Client: This site on an SprT-like family protein from Nitrososphaerota mixes greasy and aromatic helical surfaces with charged and polar side chains. How does a nanobody cover the former while accommodating the latter?

Target: MKRELNDIFKAYIVQLIIDKKTEKAIESLSQFYEIRPPDIVVGTIKGKRRTVYAVYVHRESRIYCINSEIFYNPFIIMHEFYHHLRTTAGVHKGSEKHANMYARDFIDAYKTIINVGQKHEDA

Starting nanobody: QVQLQESGGGLVQPGGSLRLSCAASGFTVSKSIMYWVRQAPEKGLEWVSTIFPDVDKSYYKDSVKGRFTVSRDNAKNTLYLQMNSLKPEDAAQYYCAKFNISPGGGYDDPGGGDYRGQGTQVTVSS

Folding the sequences together gives this model.
Amino acid sequence: MKRELNDIFKAYIVQLIIDKKTEKAIESLSQFYEIRPPDIVVGTIKGKRRTVYAVYVHRESRIYCINSEIFYNPFIIMHEFYHHLRTTAGVHKGSEKHANMYARDFIDAYKTIINVGQKHEDA
Amino acid sequence: QVQLQESGGGLVQPGGSLRLSCAASGFTVSKSIMYWVRQAPEKGLEWVSTIFPDVDKSYYKDSVKGRFTVSRDNAKNTLYLQMNSLKPEDAAQYYCAKFNISPGGGYDDPGGGDYRGQGTQVTVSS
């Protein structure tokens, strides 16, 4: 029961971003962790290479996304939110590897919830 | 203060239907992750169905998919579970619940402190 509730919350967050409600997703996650939500904007950051799709800037408490496609990409948003989380909540393992693992957990939970009705086909 | 009250349980024959209601106060159902769980005698709690706010999506345990429908009435602040084609294995005490975004619980203690009603009994027998 508890494991299903975890997957449901993660799936909710991913579904919000897919449905173009990224700001609500960020607010809900921040409420869950009892932290101040980061800002999130479309724009580039001074001094960054143009190949960077998104970045979290700790001093500004802000996620920059280079365009709308990135702004609504669940994996990228969860990756950048992890950087906010590790600097704000103090319960982090600091690296890009951990940010990717965090994001993958959300995507996997979403896929699990969406595919709930297909177990019987795997016989 | 958050309160949930389930009703609509009863005795039904296999293949029959029931609609459970969950009247809520102290919060807005349409803005909350709401779910149904059930417990048969000597068994643990089993998730049945969830309805998301904001995105109008509902999810179901495999064994009830296609037979059960979760819904809400925003004017009455009430959650429903329509149960069709009931089977003996559906017999249980049914509870509605509000997912509590847990303050201080972090992401490794999810679901702690969720609000739940007293339940309503569903019995399926011929």

Consultant: Each round tests edits against the incumbent, the best design so far. All structures and binding effects here are computed, not measured. Numbering is sequential along each chain, and residues are the binder's unless assigned to the target.

Client: Could P53E/I101D weaken the interaction?

Consultant: Yes, it is predicted to weaken it greatly. P53 in CDR2 rests against target Y12, and I101 in CDR3 against target F9, Q31 and F32. The variant has no reliable pose. Pressing carboxylates against aromatic surfaces may be costly, though either edit could be responsible.

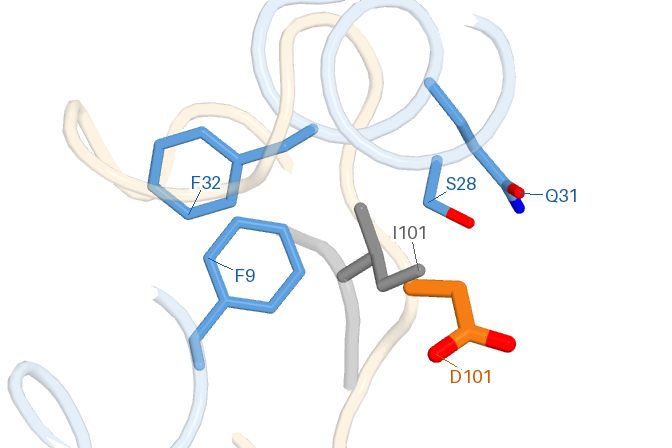
I101D on the incumbent's pose near target F9, Q31 and F32, with the old side chain gray, the new orange and target residues blue. Here and below, any dashes link polar atoms that lie close in one sampled model; the text goes by what most predictions agree on, which may be fewer bonds.

Client: Consider V55L/I101L/G104Y. Does it raise, lower or preserve binding?

Consultant: It sharply lowers predicted binding. V55 in CDR2 fits against target Q15, L16 and D19, while G104 in CDR3 grazes target E34. Extra bulk there, or altered branching at 101, may spoil the fit, but the new pose is too uncertain to tell.

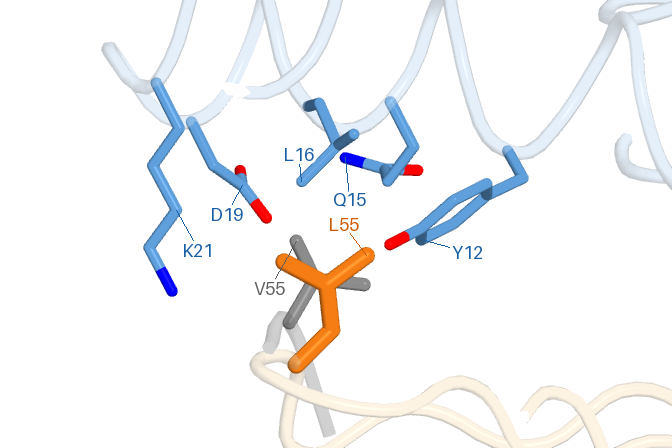
V55L with target Q15, L16 and D19.

Client: Summarise the consequence of G106L/P110N.

Consultant: Reduced binding is expected. In CDR3, L106 gains contact with target Y33, but N110 loses proline's contact with target N6. Elsewhere, W47, V55 and Y107 part from target E4, D19 and F32, respectively. The losses apparently outweigh the gain.

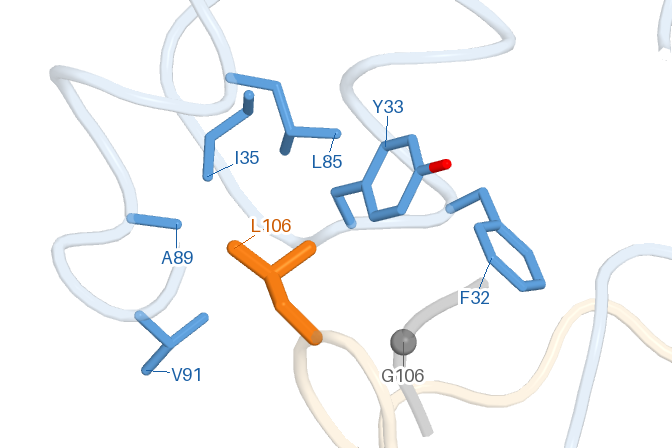
G106L with target F32 and Y33.

Client: Is K57E/P110L favourable or unfavourable?

Consultant: Strongly unfavourable, in the prediction. K57 in CDR2 lies against target Q15, and P110 against target N6. Reversing a charge and removing a rigid proline together leave no dependable pose, so their effects cannot be separated.

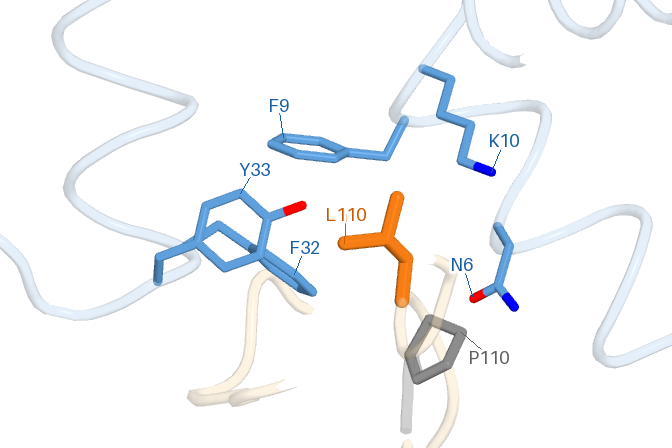
P110L with target N6, F9 and K10.

Client: V55N/G111V: good idea or bad idea?

Consultant: Bad idea; modelled binding drops steeply. Asparagine puts a polar amide where valine meets target L16, and G111 in CDR3, which skims target L5, gains bulk and loses flexibility. Either could matter, but the variant cannot be placed confidently.

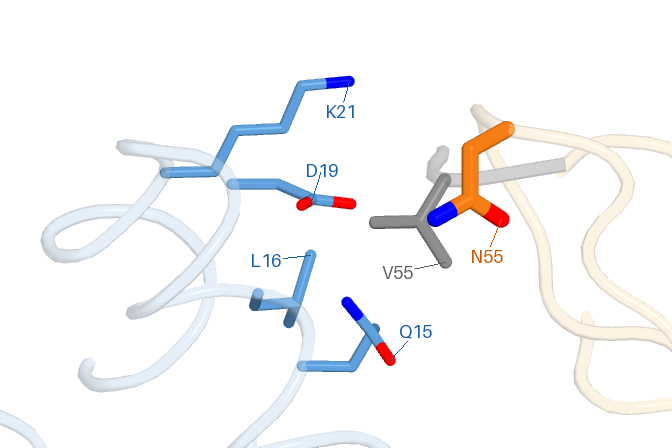
V55N on the incumbent's pose, with target Q15, L16 and D19.

Client: Does Y59V/I101T represent an improvement?

Consultant: Yes, a predicted improvement, and it becomes the incumbent. Y59 in CDR2 hydrogen-bonds to target Q15 and touches target I113 and I114; valine keeps only the I113 contact. T101 merely brushes isoleucine's former partners. Meanwhile, F52 and K57 gain contact with target I114, so smaller side chains may let their neighbours settle closer.

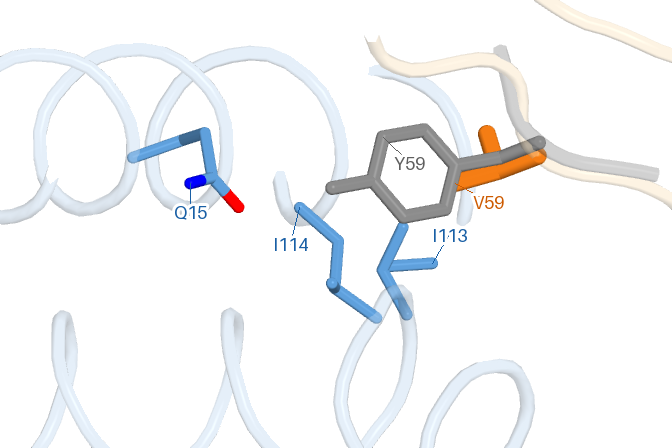
Y59V with target Q15, I113 and I114.

Client: Could I33F/K57L weaken the interaction?

Consultant: Yes, much weaker binding is expected. In CDR1, F33 keeps target Y12 and also reaches target I8 and F9. L57 keeps target Q15 and I114 but loses target Q118, and F52 separates from target I114. Added hydrophobic contact need not mean a better fit.

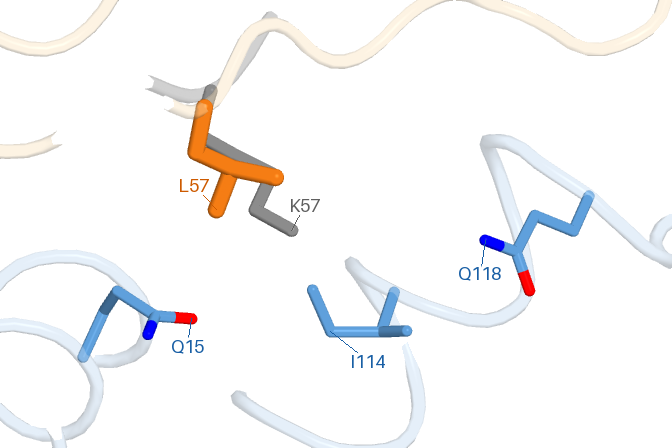
K57L with target Q15, I114 and Q118.

Client: Consider P103R/G106S. Does binding rise, fall or hold?

Consultant: It is predicted to rise, and both edits carry forward. P103 leans on target E34; R103 only grazes target F32 and E34, and S106 makes a faint new contact with target F32. However, G104 and G105 now form backbone hydrogen bonds with target F32's backbone, suggesting a benefit from reshaping CDR3.

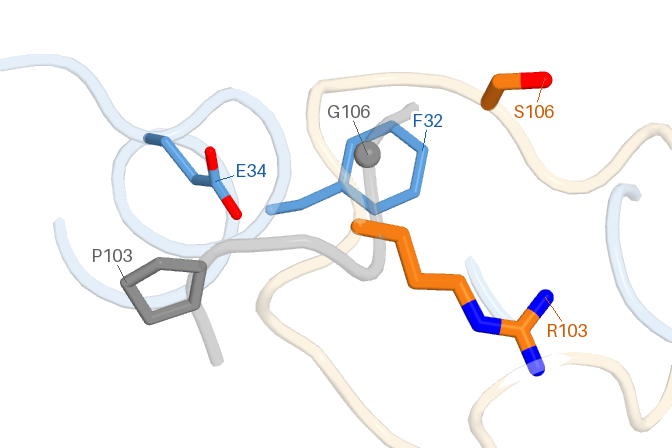
P103R/G106S with target F32 and E34, the old binder overlaid on the new pose.

Client: Summarise what P53S/F99I does.

Consultant: It greatly reduces computed binding. S53 trades proline's packing against target Y12 for a hydrogen bond. In CDR3, F99 touches target L5 and F9, whereas I99 touches target I8 and F9. The pose shifts, and F52, K65 and Y107 lose contacts, so one or both original rings may help seat the binder.

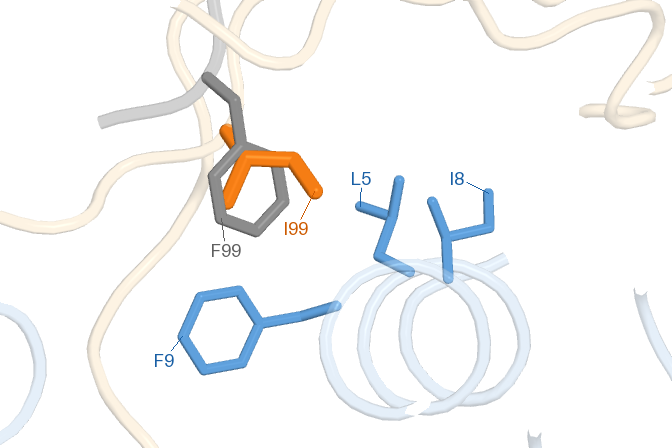
F99I with target L5, I8 and F9.

Client: State whether D54W/Y107M/P110L is favourable or unfavourable.

Consultant: Favourable, as modelled, making it the new incumbent. In CDR2, D54's hydrogen bonds to target Y12 and K21 give way to tryptophan lying against target K24, whose long, cationic side chain can suit an aromatic ring. M107 retains target N6, F9 and F32. Position 110 moves from target M1, K2 and L5 to target L5 and N6. No single edit can take the credit.

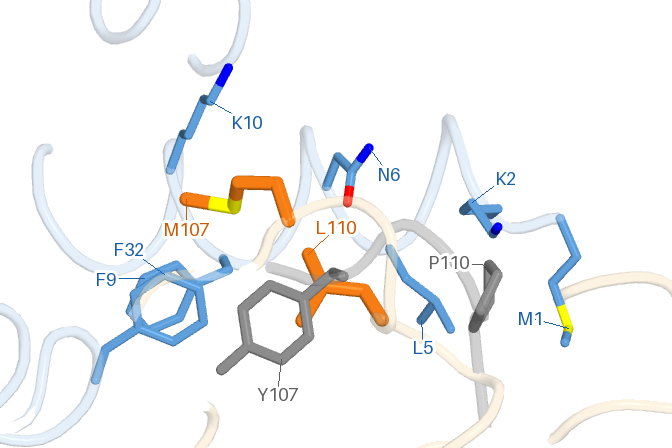
Y107M/P110L with target L5, N6, F9 and F32.

Client: W54Q/M107E: good or bad for binding?

Consultant: Bad; predicted binding drops. Q54 regains the hydrogen bonds to target Y12 and K21 but gives up target K24, and E107 holds no lasting contact. A carboxylate probably suits target F9 and F32 less well than methionine does.

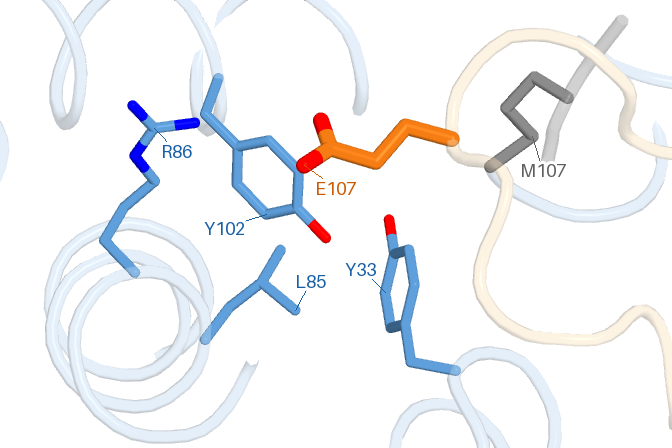
M107E with target Y33, L85 and R86, the old binder overlaid on the new pose.

Client: Is V59Y/D108Y an improvement?

Consultant: No, a large predicted regression. V59 touches target I113, and the backbone of D108 in CDR3 hydrogen-bonds to target K2. With both tyrosines, no trustworthy pose emerges. The starting design accommodates Y59, so its bulk alone is an incomplete explanation.

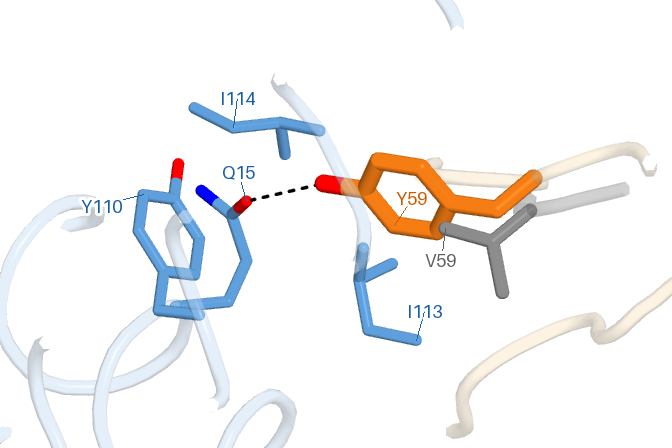
V59Y with target Q15, I113 and I114.

Client: Could S102Y/D114L weaken the interaction?

Consultant: Yes, severely, according to the prediction. Both CDR3 residues make only glancing contact, S102 with target Q31, F32 and E34, and D114 with target L5. The variant's pose is unresolved, and such light contacts do not explain the loss.

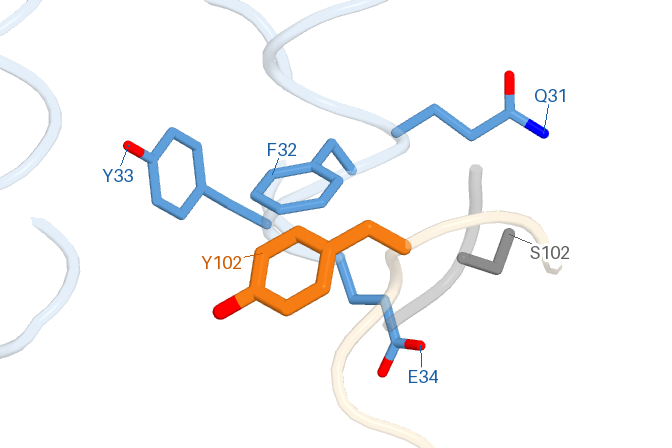
S102Y on the incumbent's pose, with target Q31, F32 and E34.

Client: Consider W54F/M107I. Does it raise, lower or preserve binding?

Consultant: It roughly preserves predicted binding, and the incumbent stays. F54 still meets target K24 and adds a backbone hydrogen bond to target K21. I107 keeps target N6 and F32 but loses target F9. Retaining aromatic and hydrophobic character, respectively, seems sufficient here.

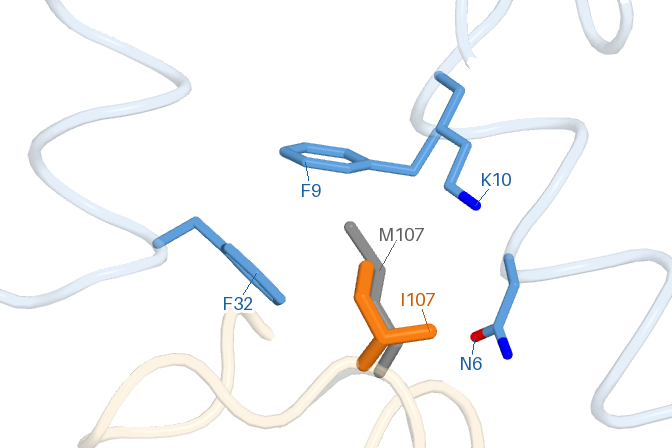
M107I with target N6, F9 and F32.

Client: Summarise the effect of I33V/D56K.

Consultant: Much reduced binding is expected. V33 still touches target Y12, and position 56 in CDR2 has no stable contact either way. Yet V55 loses target L16, and M107 loses target F9 and F32, so the damage looks indirect.

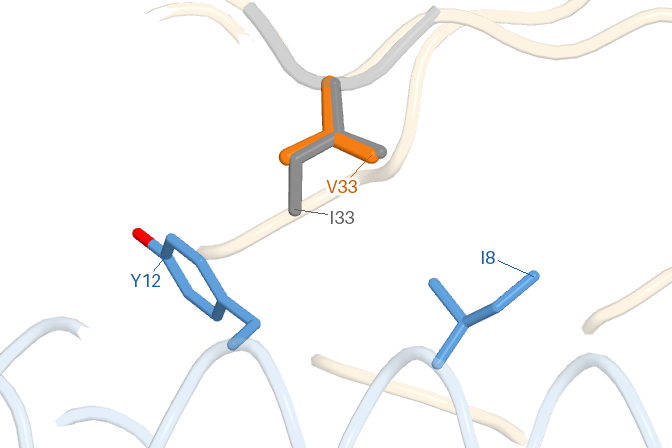
I33V with target I8 and Y12, the old binder overlaid on the new pose.

Client: Is D56Y/G105F favourable or unfavourable?

Consultant: It is modelled as very unfavourable. Y56 finds no steady partner, F105 forfeits glycine's backbone hydrogen bond with target F32, and D108 loses its bond to target K2. M107 and L110 gain contacts with the target's aromatic residues, apparently without compensating.

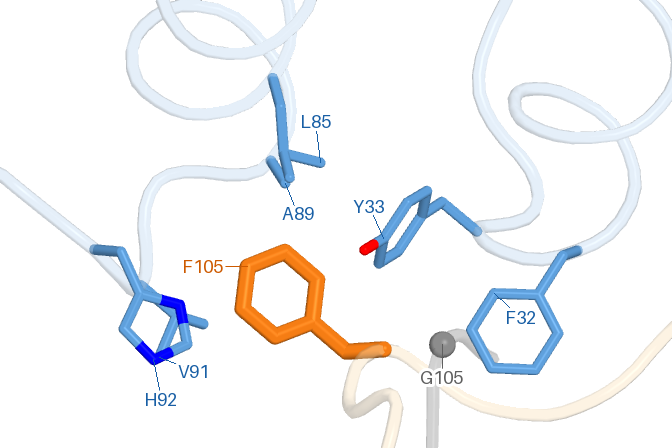
G105F with target F32 and Y33.

Client: G105A/D108F: good idea or bad idea?

Consultant: Bad idea; computed affinity falls. The backbone hydrogen bonds to target F32 and K2 vanish again, leaving A105 just brushing target F32, and F108 target N6. Even a methyl group may disturb a turn suited to glycine, although F108 could also be the cause.

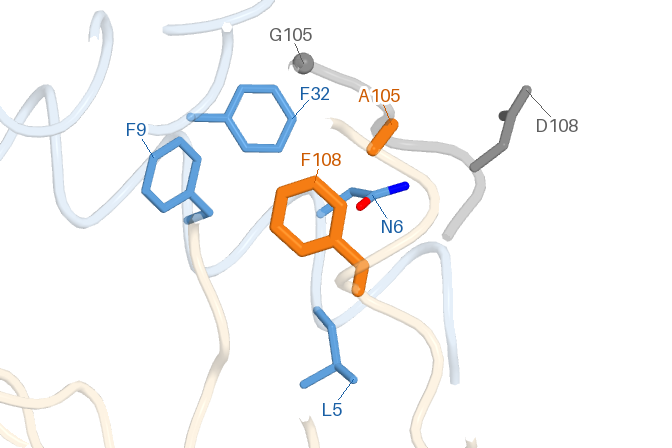
G105A/D108F with target N6, F9 and F32, the old binder overlaid on the new pose.

Client: Does W54E/D56N/F99A improve binding?

Consultant: No, a regression is predicted. E54 keeps target K24 and adds a backbone hydrogen bond to target K21, while N56 remains unengaged. A99 loses the ring's contact with target F9, a plausible cost even though T101 now meets that residue.

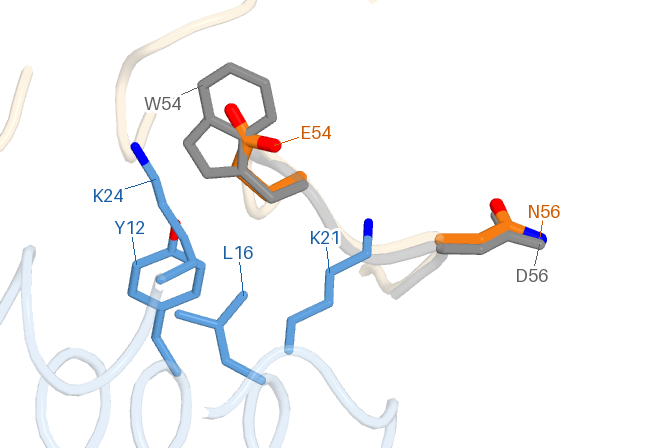
W54E/D56N with target Y12, K21 and K24.

Client: Which design comes out best overall?

Consultant: The incumbent carrying D54W/Y59V/I101T/P103R/G106S/Y107M/P110L. It is predicted to bind far better than the start, with a confidently modelled interface.

Final nanobody: QVQLQESGGGLVQPGGSLRLSCAASGFTVSKSIMYWVRQAPEKGLEWVSTIFPWVDKSVYKDSVKGRFTVSRDNAKNTLYLQMNSLKPEDAAQYYCAKFNTSRGGSMDDLGGGDYRGQGTQVTVSS

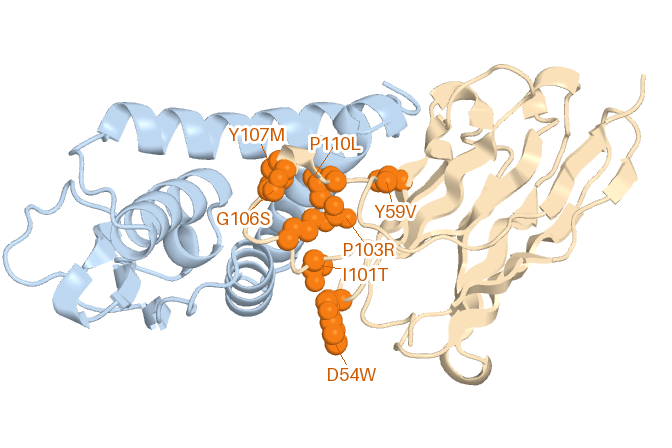
The whole final complex, with the target pale blue, the binder pale orange and side chains changed from the start as orange spheres.

Client: What does this target want from a binder?

Consultant: The predictions favour hydrophobic cover for its N-terminal stretch: framework V37 and L45 on target M1, Y35 on target L5, W47, T50 and F52 on target I8, F99 on target F9, and I33 and P53 on target Y12. Around that, they favour compact valines at 55 and 59, lysine at 57, and an aromatic at 54 beside target K24.

In CDR3, they favour hydrophobic residues at 107 and 110 and a loop that offers its backbone: T101, R103, G104 and G105 all hydrogen-bond with target F32's backbone, and D108 with target K2. Because edits come in groups, individual preferences remain inferences. Still, the predictions argue against acids facing the target's aromatic patch, replacing F99 or G105, and adding bulk at the expense of backbone hydrogen bonds.